The starting design was a nanobody (VHH) that sat against a pyridoxamine 5'-phosphate oxidase protein from Romboutsia.

Target sequence: MENIINNQKSLMISSLNENKLPEISYAPFVMIDKDIYLYLSKAASHYYNLTNDKNCSVMIIEDEKDSKTIFARKRVSFECEATKLENADEAIYNKFDEVHDPSMMMVLKTLDFDIFKLNIKSGRLVKGFGQAFDINIKNKEFELIQVKEINHKGK

Starting sequence: EVQLVESGGGLVKPGGSLRLSCAASGFTVSKYVTAWFRQAPGKEREFVSAINWDGRTQYADSVKGRFTISRDNAKNSLYLQMNSLRAEDTAVYYCARFGKLDYDPSFFDDIYWGQGTLVTVSS

Folding the sequences together gives this model.
């Protein structure tokens, strides 16, 4: 799971617009401890979508050219609750500088951007054919449960 | 055609001042994010200062308090006033235009660079 997340610098976002219809977008992200942080512009609709409705889904997916087949493309998705941070910790900005180009991050600071924290509630990981896992949060850790056949006889 | 032409570089002693100019054509400077970058010999190009369409500015920590970015809408030009110059400010200075879009990949895919102007700070 960490390899999929660490090999990507942006993620896809599904959010609800003012008419309660889904919108798709993407943004640069960083992950710190089990939370996702986004840097979103006030000029983009997903800023307002996530301000008005905290529920969202995100996907981090391997590049198509790096996949053996589109049917087993490695990916992780998360169901999240978004919170706009009024006073984000400096550590979050330092992580953005570490993961992204610091010179380009300085250009973005001339614009109306805010940090959004995505609190992960659940997810799904696909590592390959027959390797799909539900992701639960338990005691601040990711708990992976394979999706394939569960024997109802007490296990 | 988008063009950016820097001028005003030269040789100056430590503690001196220079004003760099960037004449823009093919776009309106006040409608975009525009910036100054610099590249010292053997180093990567680095951020110096930027100004957006509503006049907000950013400065690299190394130049804050010494350099001032500005624009003149009537002349469609971007400026960098450089005061209290130091040897480490020696570089080729580039004017750049970024996109109008917020954080969208096209914002960084549509960067236009000038040819650069050399600033040398030496005794």
């Amino acid at each position: 799971m960490e390899n999929i997340i660490n090999n990507q610098k942006s993620l896809m976002i599904s959010s609800l617009n003012e008419n309660k219809l889904p919108e798709i977008s993407y943004a640069p992200f960083v992950m710190i401890d089990k939370d996702i942080y986004l840097y979103l512009s006030k000029a983009a609709s997903h800023y307002y979508n996530l301000t008005n409705d905290k529920n969202c889904s995100v996907m981090i997916i391997e590049d198509e050219k790096d996949s053996k087949t589109i049917f087993a493309r490695k990916r992780v998705s998360f169901e999240c609750e978004a919170t706009k941070l009024e006073n984000a910790d400096e550590a979050i900005y330092n992580k953005f500088d570490e993961v992204h180009d610091p010179s380009m991050m300085m250009v973005l600071k001339t614009l109306d951007f805010d940090i959004f924290k995505l609190n992960i509630k659940s997810g799904r990981l696909v590592k390959g054919f027959g390797q799909a896992f539900d992701i639960n949060i338990k005691n601040k850790e990711f708990e992976l449960i394979q999706v394939k056949e569960i024997n109802h006889k007490g296990k | 055609e988008v063009q950016l032409v820097e001028s005003g570089g030269g040789l100056v002693k430590p503690g001196g001042s220079l004003r760099l100019s960037c004449a823009a054509s093919g776009f309106t400077v006040s409608k975009y994010v525009t910036a100054w970058f610099r590249q010292a010999p053997g180093k990567e190009r680095e951020f110096v200062s930027a100004i957006n369409w509503d006049g907000r500015t950013q400065y690299a920590d190394s130049v804050k308090g010494r350099f001032t970015i500005s624009r003149d809408n009537a002349k469609n030009s971007l400026y960098l006033q450089m005061n209290s110059l130091r040897a480490e400010d020696t570089a080729v200075y580039y004017c750049a235009r970024f996109g109008k879009l917020d954080y969208d990949p096209s914002f960084f895919d549509d960067i236009y660079w000038g040819q650069g102007t050399l600033v040398t700070v030496s005794s």

All structures and binding outcomes here were computed, and none was measured. Numbering runs sequentially along each chain, with no antibody scheme.

The binder's framework residues F37 and F47, with V33 of CDR1 and F98, F107 and F108 of CDR3, lay along the target's largely helical stretch from S103 to L111. CDR2 met target K109 through D112, and the middle of CDR3 reached target Y26, P28, A43 and F113.

Step 1 changed N to P at position 52 in CDR2 and F to Y at position 107 in CDR3. N52 had hydrogen-bonded to the backbone of target T110, and F107 had rested against target V107, L108 and L111. Predicted affinity was severely compromised, and the start remained the working design. The variant could not be placed reliably. Proline lacks asparagine's hydrogen-bonding amide and tyrosine brings a hydroxyl to a greasy patch, so either could have been responsible.

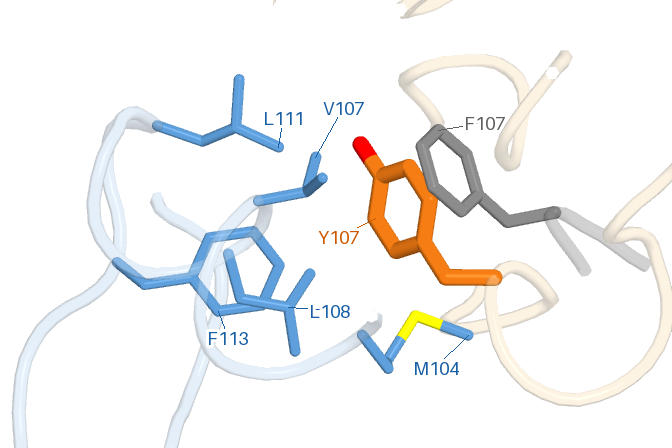
F to Y at position 107, with the old side chain gray, the new one orange, and target M104, V107, L108, L111 and F113 blue. Only one of the repeated predictions is pictured each time, with dashes for its possible hydrogen bonds; the text counts only contacts that most of the models share.

Step 2 changed R to K at position 56 in CDR2 and Y to R at position 103 in CDR3. R56 had touched target L111 and formed a salt bridge with D112, while Y103 had leaned on target P28 and F113. Modelled affinity stayed about flat, and neither change was kept. K56 met target T110 and hydrogen-bonded to the K109 backbone, while R103 only grazed target S45. The new contacts may have offset those lost.

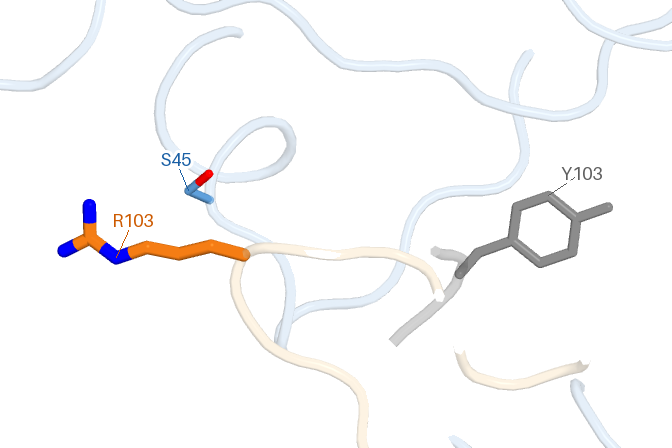
Y to R at position 103 beside target S45, with the old binder laid onto the new pose.

Step 3 changed I to A at position 51 and Q to Y at position 58, both in CDR2. I51 had made no lasting contact, whereas Q58 had touched target K109 and T110 and hydrogen-bonded to the K109 backbone. Predicted binding decreased, and the pair was dropped. No dependable pose emerged. Alanine may have loosened the binder's own packing, or tyrosine may have been too bulky.

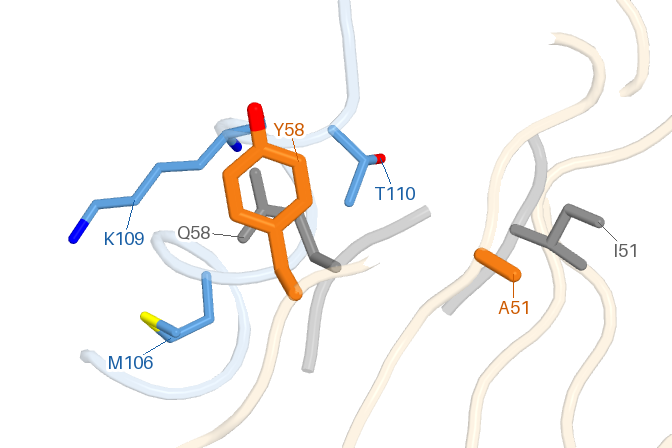
Q to Y at position 58 and I to A at position 51, with target M106, K109 and T110.

Step 4 changed Y to K at position 103 and P to S at position 105 in CDR3. Y103 had contacted target P28 and F113, and P105 target Y26. Computed affinity improved, and this became the working design. K103 made a backbone-to-backbone hydrogen bond with target S45, and S105 stayed against Y26. Binder R56, L101 and S106 gained contact with target T110, F113 and P28, respectively, while binder F107 left target V107 and L108, and binder F37 left target M104. The loop seemed to have resettled, though neither change could be credited alone.

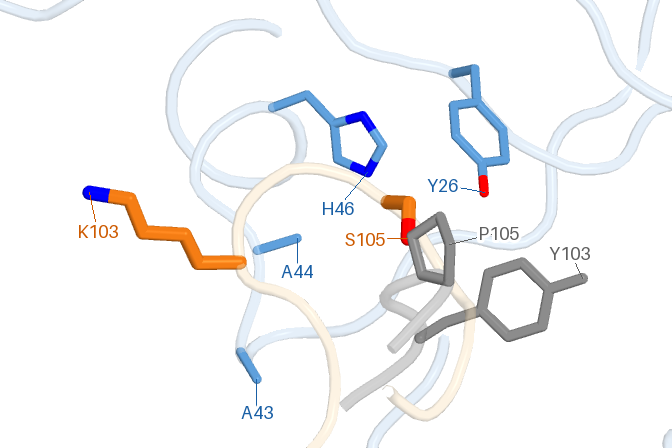
Y to K at position 103 and P to S at position 105 near target Y26, A43, A44 and H46, with the old binder laid onto the new pose.

Step 5 changed N to Y at position 52 and S to T at position 106 in CDR3. N52 had bonded to the target's T110 backbone, and S106 to its Y39 backbone while nestling against P28 and F113. Predicted affinity went sharply down, and both changes were discarded. The binder's placement became uncertain, perhaps because one or both sites lacked room for a larger residue.

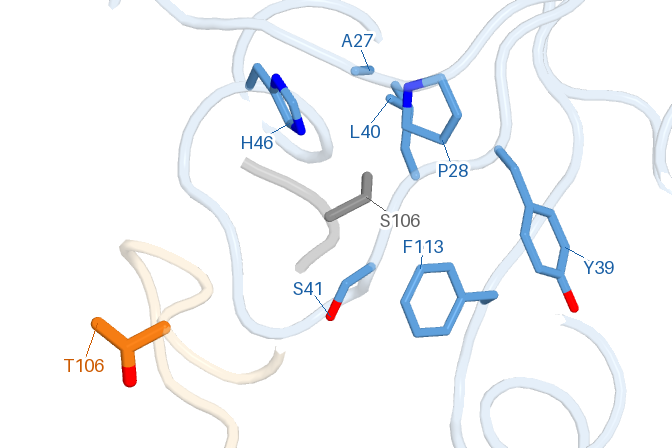
S to T at position 106 among target P28, Y39, S41 and F113, with the variant laid onto the earlier pose.

Step 6 changed S to G at position 106, removing the side chain that had sat by target P28, Y39 and F113. Modelled binding increased, and glycine was carried forward. G106 only brushed target S41, A44 and F113, and binder L101 lost contact with F113, so the contacts did not explain the gain. Glycine may have relieved crowding or allowed a more favorable backbone turn.

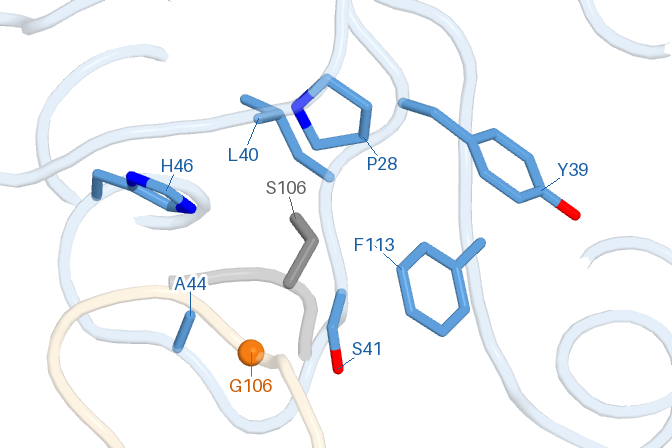
S to G at position 106 among target P28, Y39, S41, A44 and F113.

Step 7 changed Q to W at position 58 and K to D at position 103. Q58 had lain against target K109 and T110, and K103 had shared a backbone hydrogen bond with target S45. Expected affinity was badly compromised, so the working design stood. W58 retained only T110, and D103 lost the bond, merely skimming target A43 to S45. Binder N52 and R56 stopped packing against T110 as V33 began to, and binder L101 left target A43. Either the large indole or the reversed charge could have disturbed the fit.

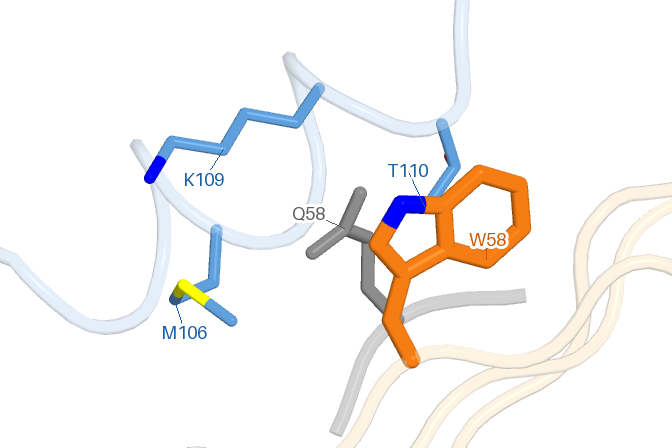
Q to W at position 58 beside target M106, K109 and T110.

Step 8 changed R to E at position 56 and F to S at position 107. R56 had touched target T110 and paired with D112, while F107 by then rested on target Y26 and P28. Computed affinity fell steeply, and neither change survived. E56 and S107 scarcely reached T110 and Y26, respectively, although binder L101 regained target F113. Repulsion from D112 and lost hydrophobic packing were both plausible causes.

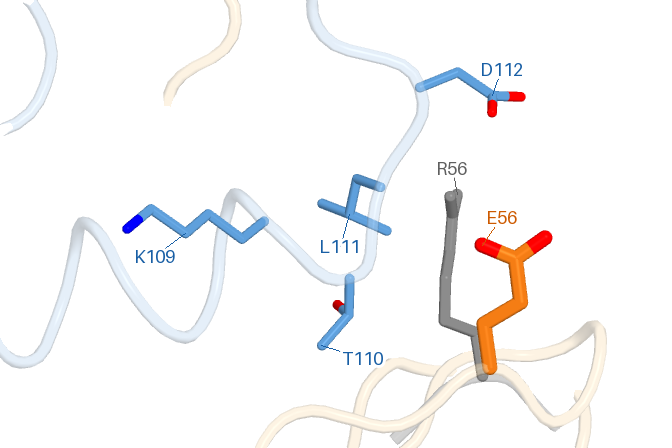
R to E at position 56 beside target K109, T110, L111 and D112.

Step 9 changed D to Y at position 104 in CDR3, where aspartate had made only glancing contact with target S25, A44 and H46. Predicted binding showed essentially no change, and the variant was set aside. Y104 lay against target E23 and made a backbone hydrogen bond to H46, additions that apparently brought little net benefit.

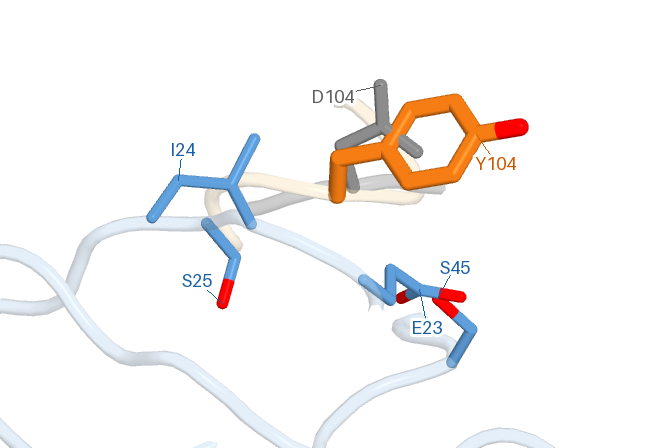
D to Y at position 104 near target E23, I24, S25 and S45.

Step 10 changed N to Y at position 52 and G to D at position 106. N52 had hydrogen-bonded to the target's T110 backbone, and G106 had lightly touched its S41, A44 and F113. Modelled affinity was heavily compromised, and the pair was rejected. No trustworthy pose was found. Tyrosine may have broken the bond, or aspartate may have forced a charge into a tight space.

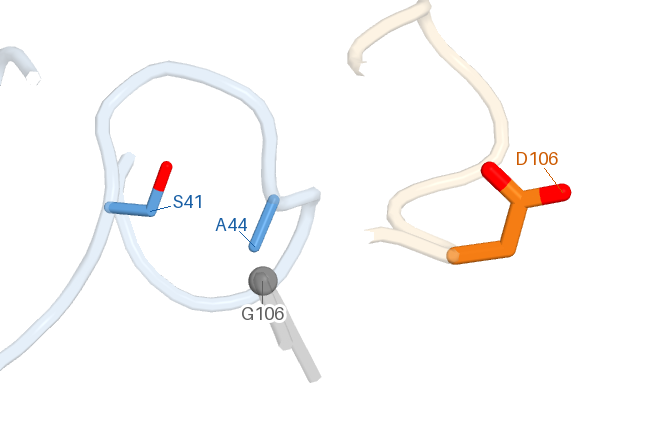
G to D at position 106 near target S41 and A44, with the variant laid onto the earlier pose.

Step 11 changed D to Y at position 104 and F to L at position 107. D104 had grazed target S25, A44 and H46, and F107 had pressed against target Y26 and P28. Predicted affinity went up, and both changes entered the working design. Y104 repeated its step 9 contacts, while L107 settled against target Y26 and F113. Since tyrosine alone had made little difference, leucine probably supplied the gain, at least alongside Y104. Its smaller, branched side chain may have fitted this hydrophobic patch better than a ring.

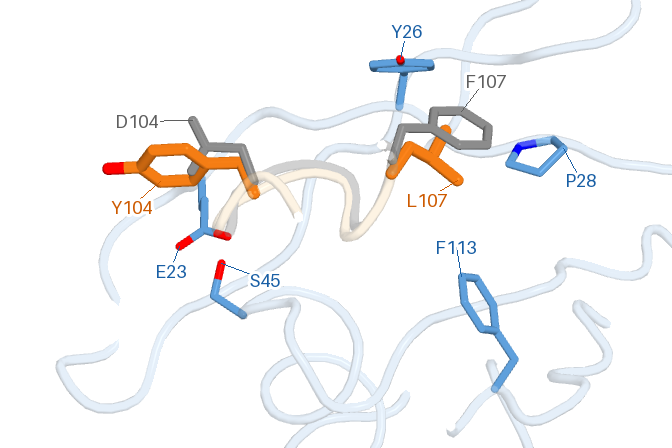
D to Y at position 104 and F to L at position 107, with target E23, Y26, P28, S45 and F113.

Step 12 changed W to P at position 53 in CDR2, where tryptophan had leaned on target L111. Computed binding hardly changed, and W53 was retained. Proline made no consistent contact, which suggested that the tryptophan's packing contributed little.

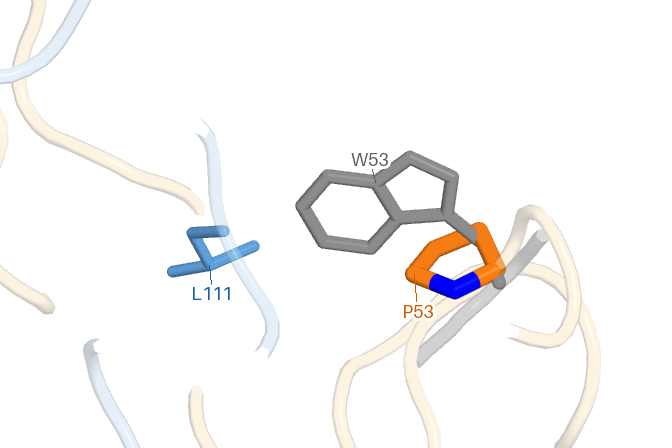
W to P at position 53 beside target L111.

Step 13 changed N to L at position 52 and S to F at position 105. N52 had bonded to the backbone of target T110, and S105 had touched target Y26. Expected affinity was greatly compromised, and both changes were dropped. The complex could not be modelled with confidence. Leucine resembles asparagine in size but cannot hydrogen-bond through its side chain, though crowding by phenylalanine was also a possible cause.

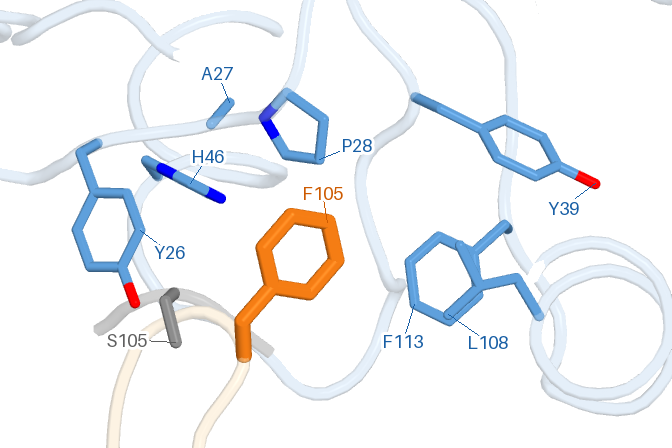
S to F at position 105 among target Y26, P28, Y39, H46 and F113.

Step 14 changed Y to R at position 104. Y104 had rested on target E23 and made a backbone hydrogen bond to H46. Predicted affinity was roughly flat, so tyrosine stayed. R104 touched target E23 and S25, formed a salt bridge with E23 and hydrogen-bonded to the I24 backbone. The cost of stripping water from these groups may have cancelled their benefit.

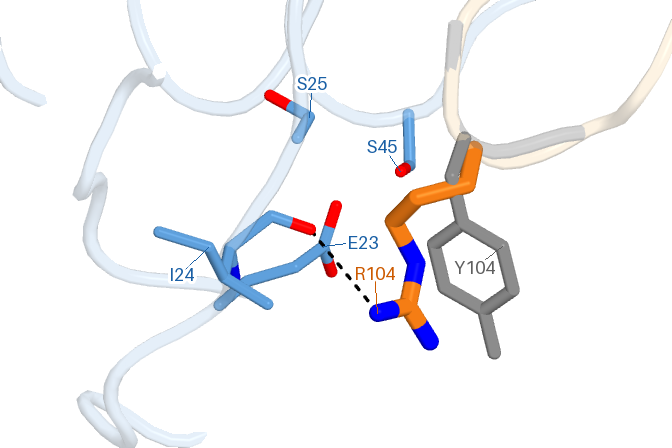
Y to R at position 104 near target E23, I24, S25 and S45.

Step 15 changed R to L at position 56 and G to L at position 106. R56 had bonded to the target's T110 and L111 backbones and paired with D112, while G106 had skimmed target S41, A44 and F113. Modelled binding showed a large decrease, and the working design stood. L56 kept only packing against T110, and binder D54 came near the like-charged D112. L106 met target Y26 and P28, but binder Y104 lost its bond to H46 and L107 left F113. Lost polar bonds, a crowded loop or both probably outweighed small gains elsewhere.

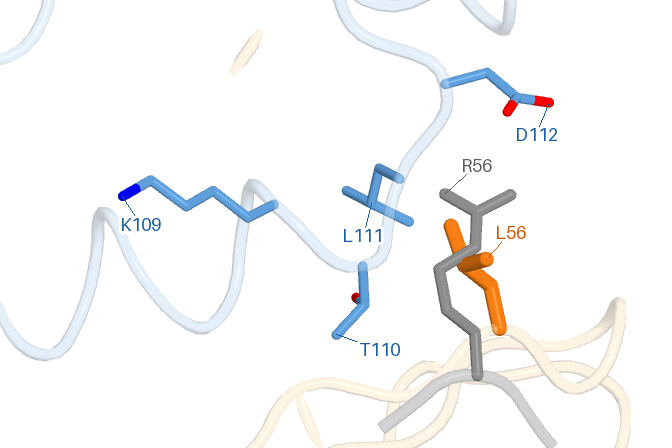
R to L at position 56 beside target K109, T110, L111 and D112.

Step 16 changed T to H at position 57 in CDR2 and I to V at position 111 in CDR3. T57 had brushed target T110, and I111 had contacted target M104. Computed affinity was essentially unaltered, and neither change was adopted. H57 remained peripheral, and V111 lost M104 as binder F108 picked it up, perhaps compensating.

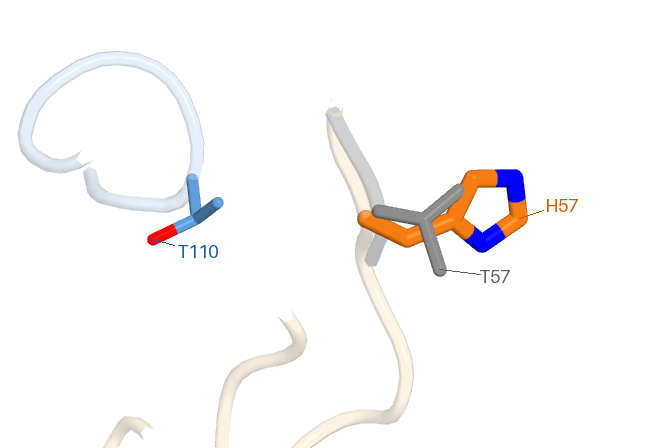
T to H at position 57 beside target T110.

The best design came from step 11 and was predicted to bind far better than the start. It carried K103, Y104, S105, G106 and L107, all in CDR3.

Final sequence: EVQLVESGGGLVKPGGSLRLSCAASGFTVSKYVTAWFRQAPGKEREFVSAINWDGRTQYADSVKGRFTISRDNAKNSLYLQMNSLRAEDTAVYYCARFGKLDKYSGLFDDIYWGQGTLVTVSS

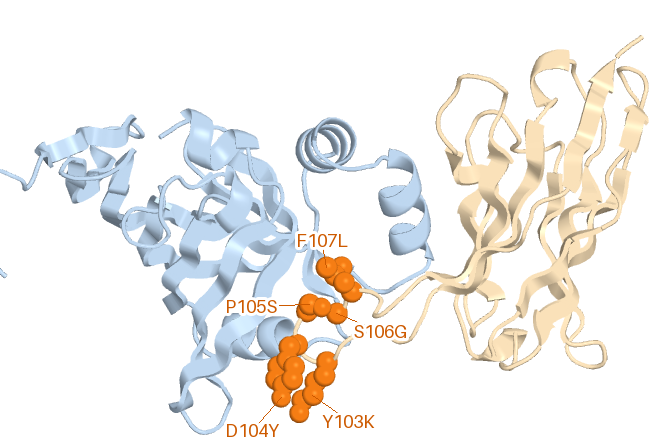
The whole final complex, with the target pale blue, the binder pale orange and the side chains that differ from the start as orange spheres.

Overall, the predictions favored a binder that covered the target's S103 to L111 stretch with hydrophobic side chains, including F37, F47, F98 and F108, although these four were never varied. In CDR2 they favored N52 for its bond to the target's T110 backbone, a positive residue at 56 near target D112, and glutamine over an aromatic at 58. In CDR3 they favored glycine at 106, leucine at 107 against target Y26 and F113, and K103 together with S105. Binder positions 53, 57, 104 and 111 tolerated the replacements tried.

The predictions argued against replacing N52, placing acids at 56 or 103, putting bulk at 105 or 106, or adding polarity at 107. Those warnings all came from paired changes, so they were less certain than the preference for glycine at 106, which was tested alone.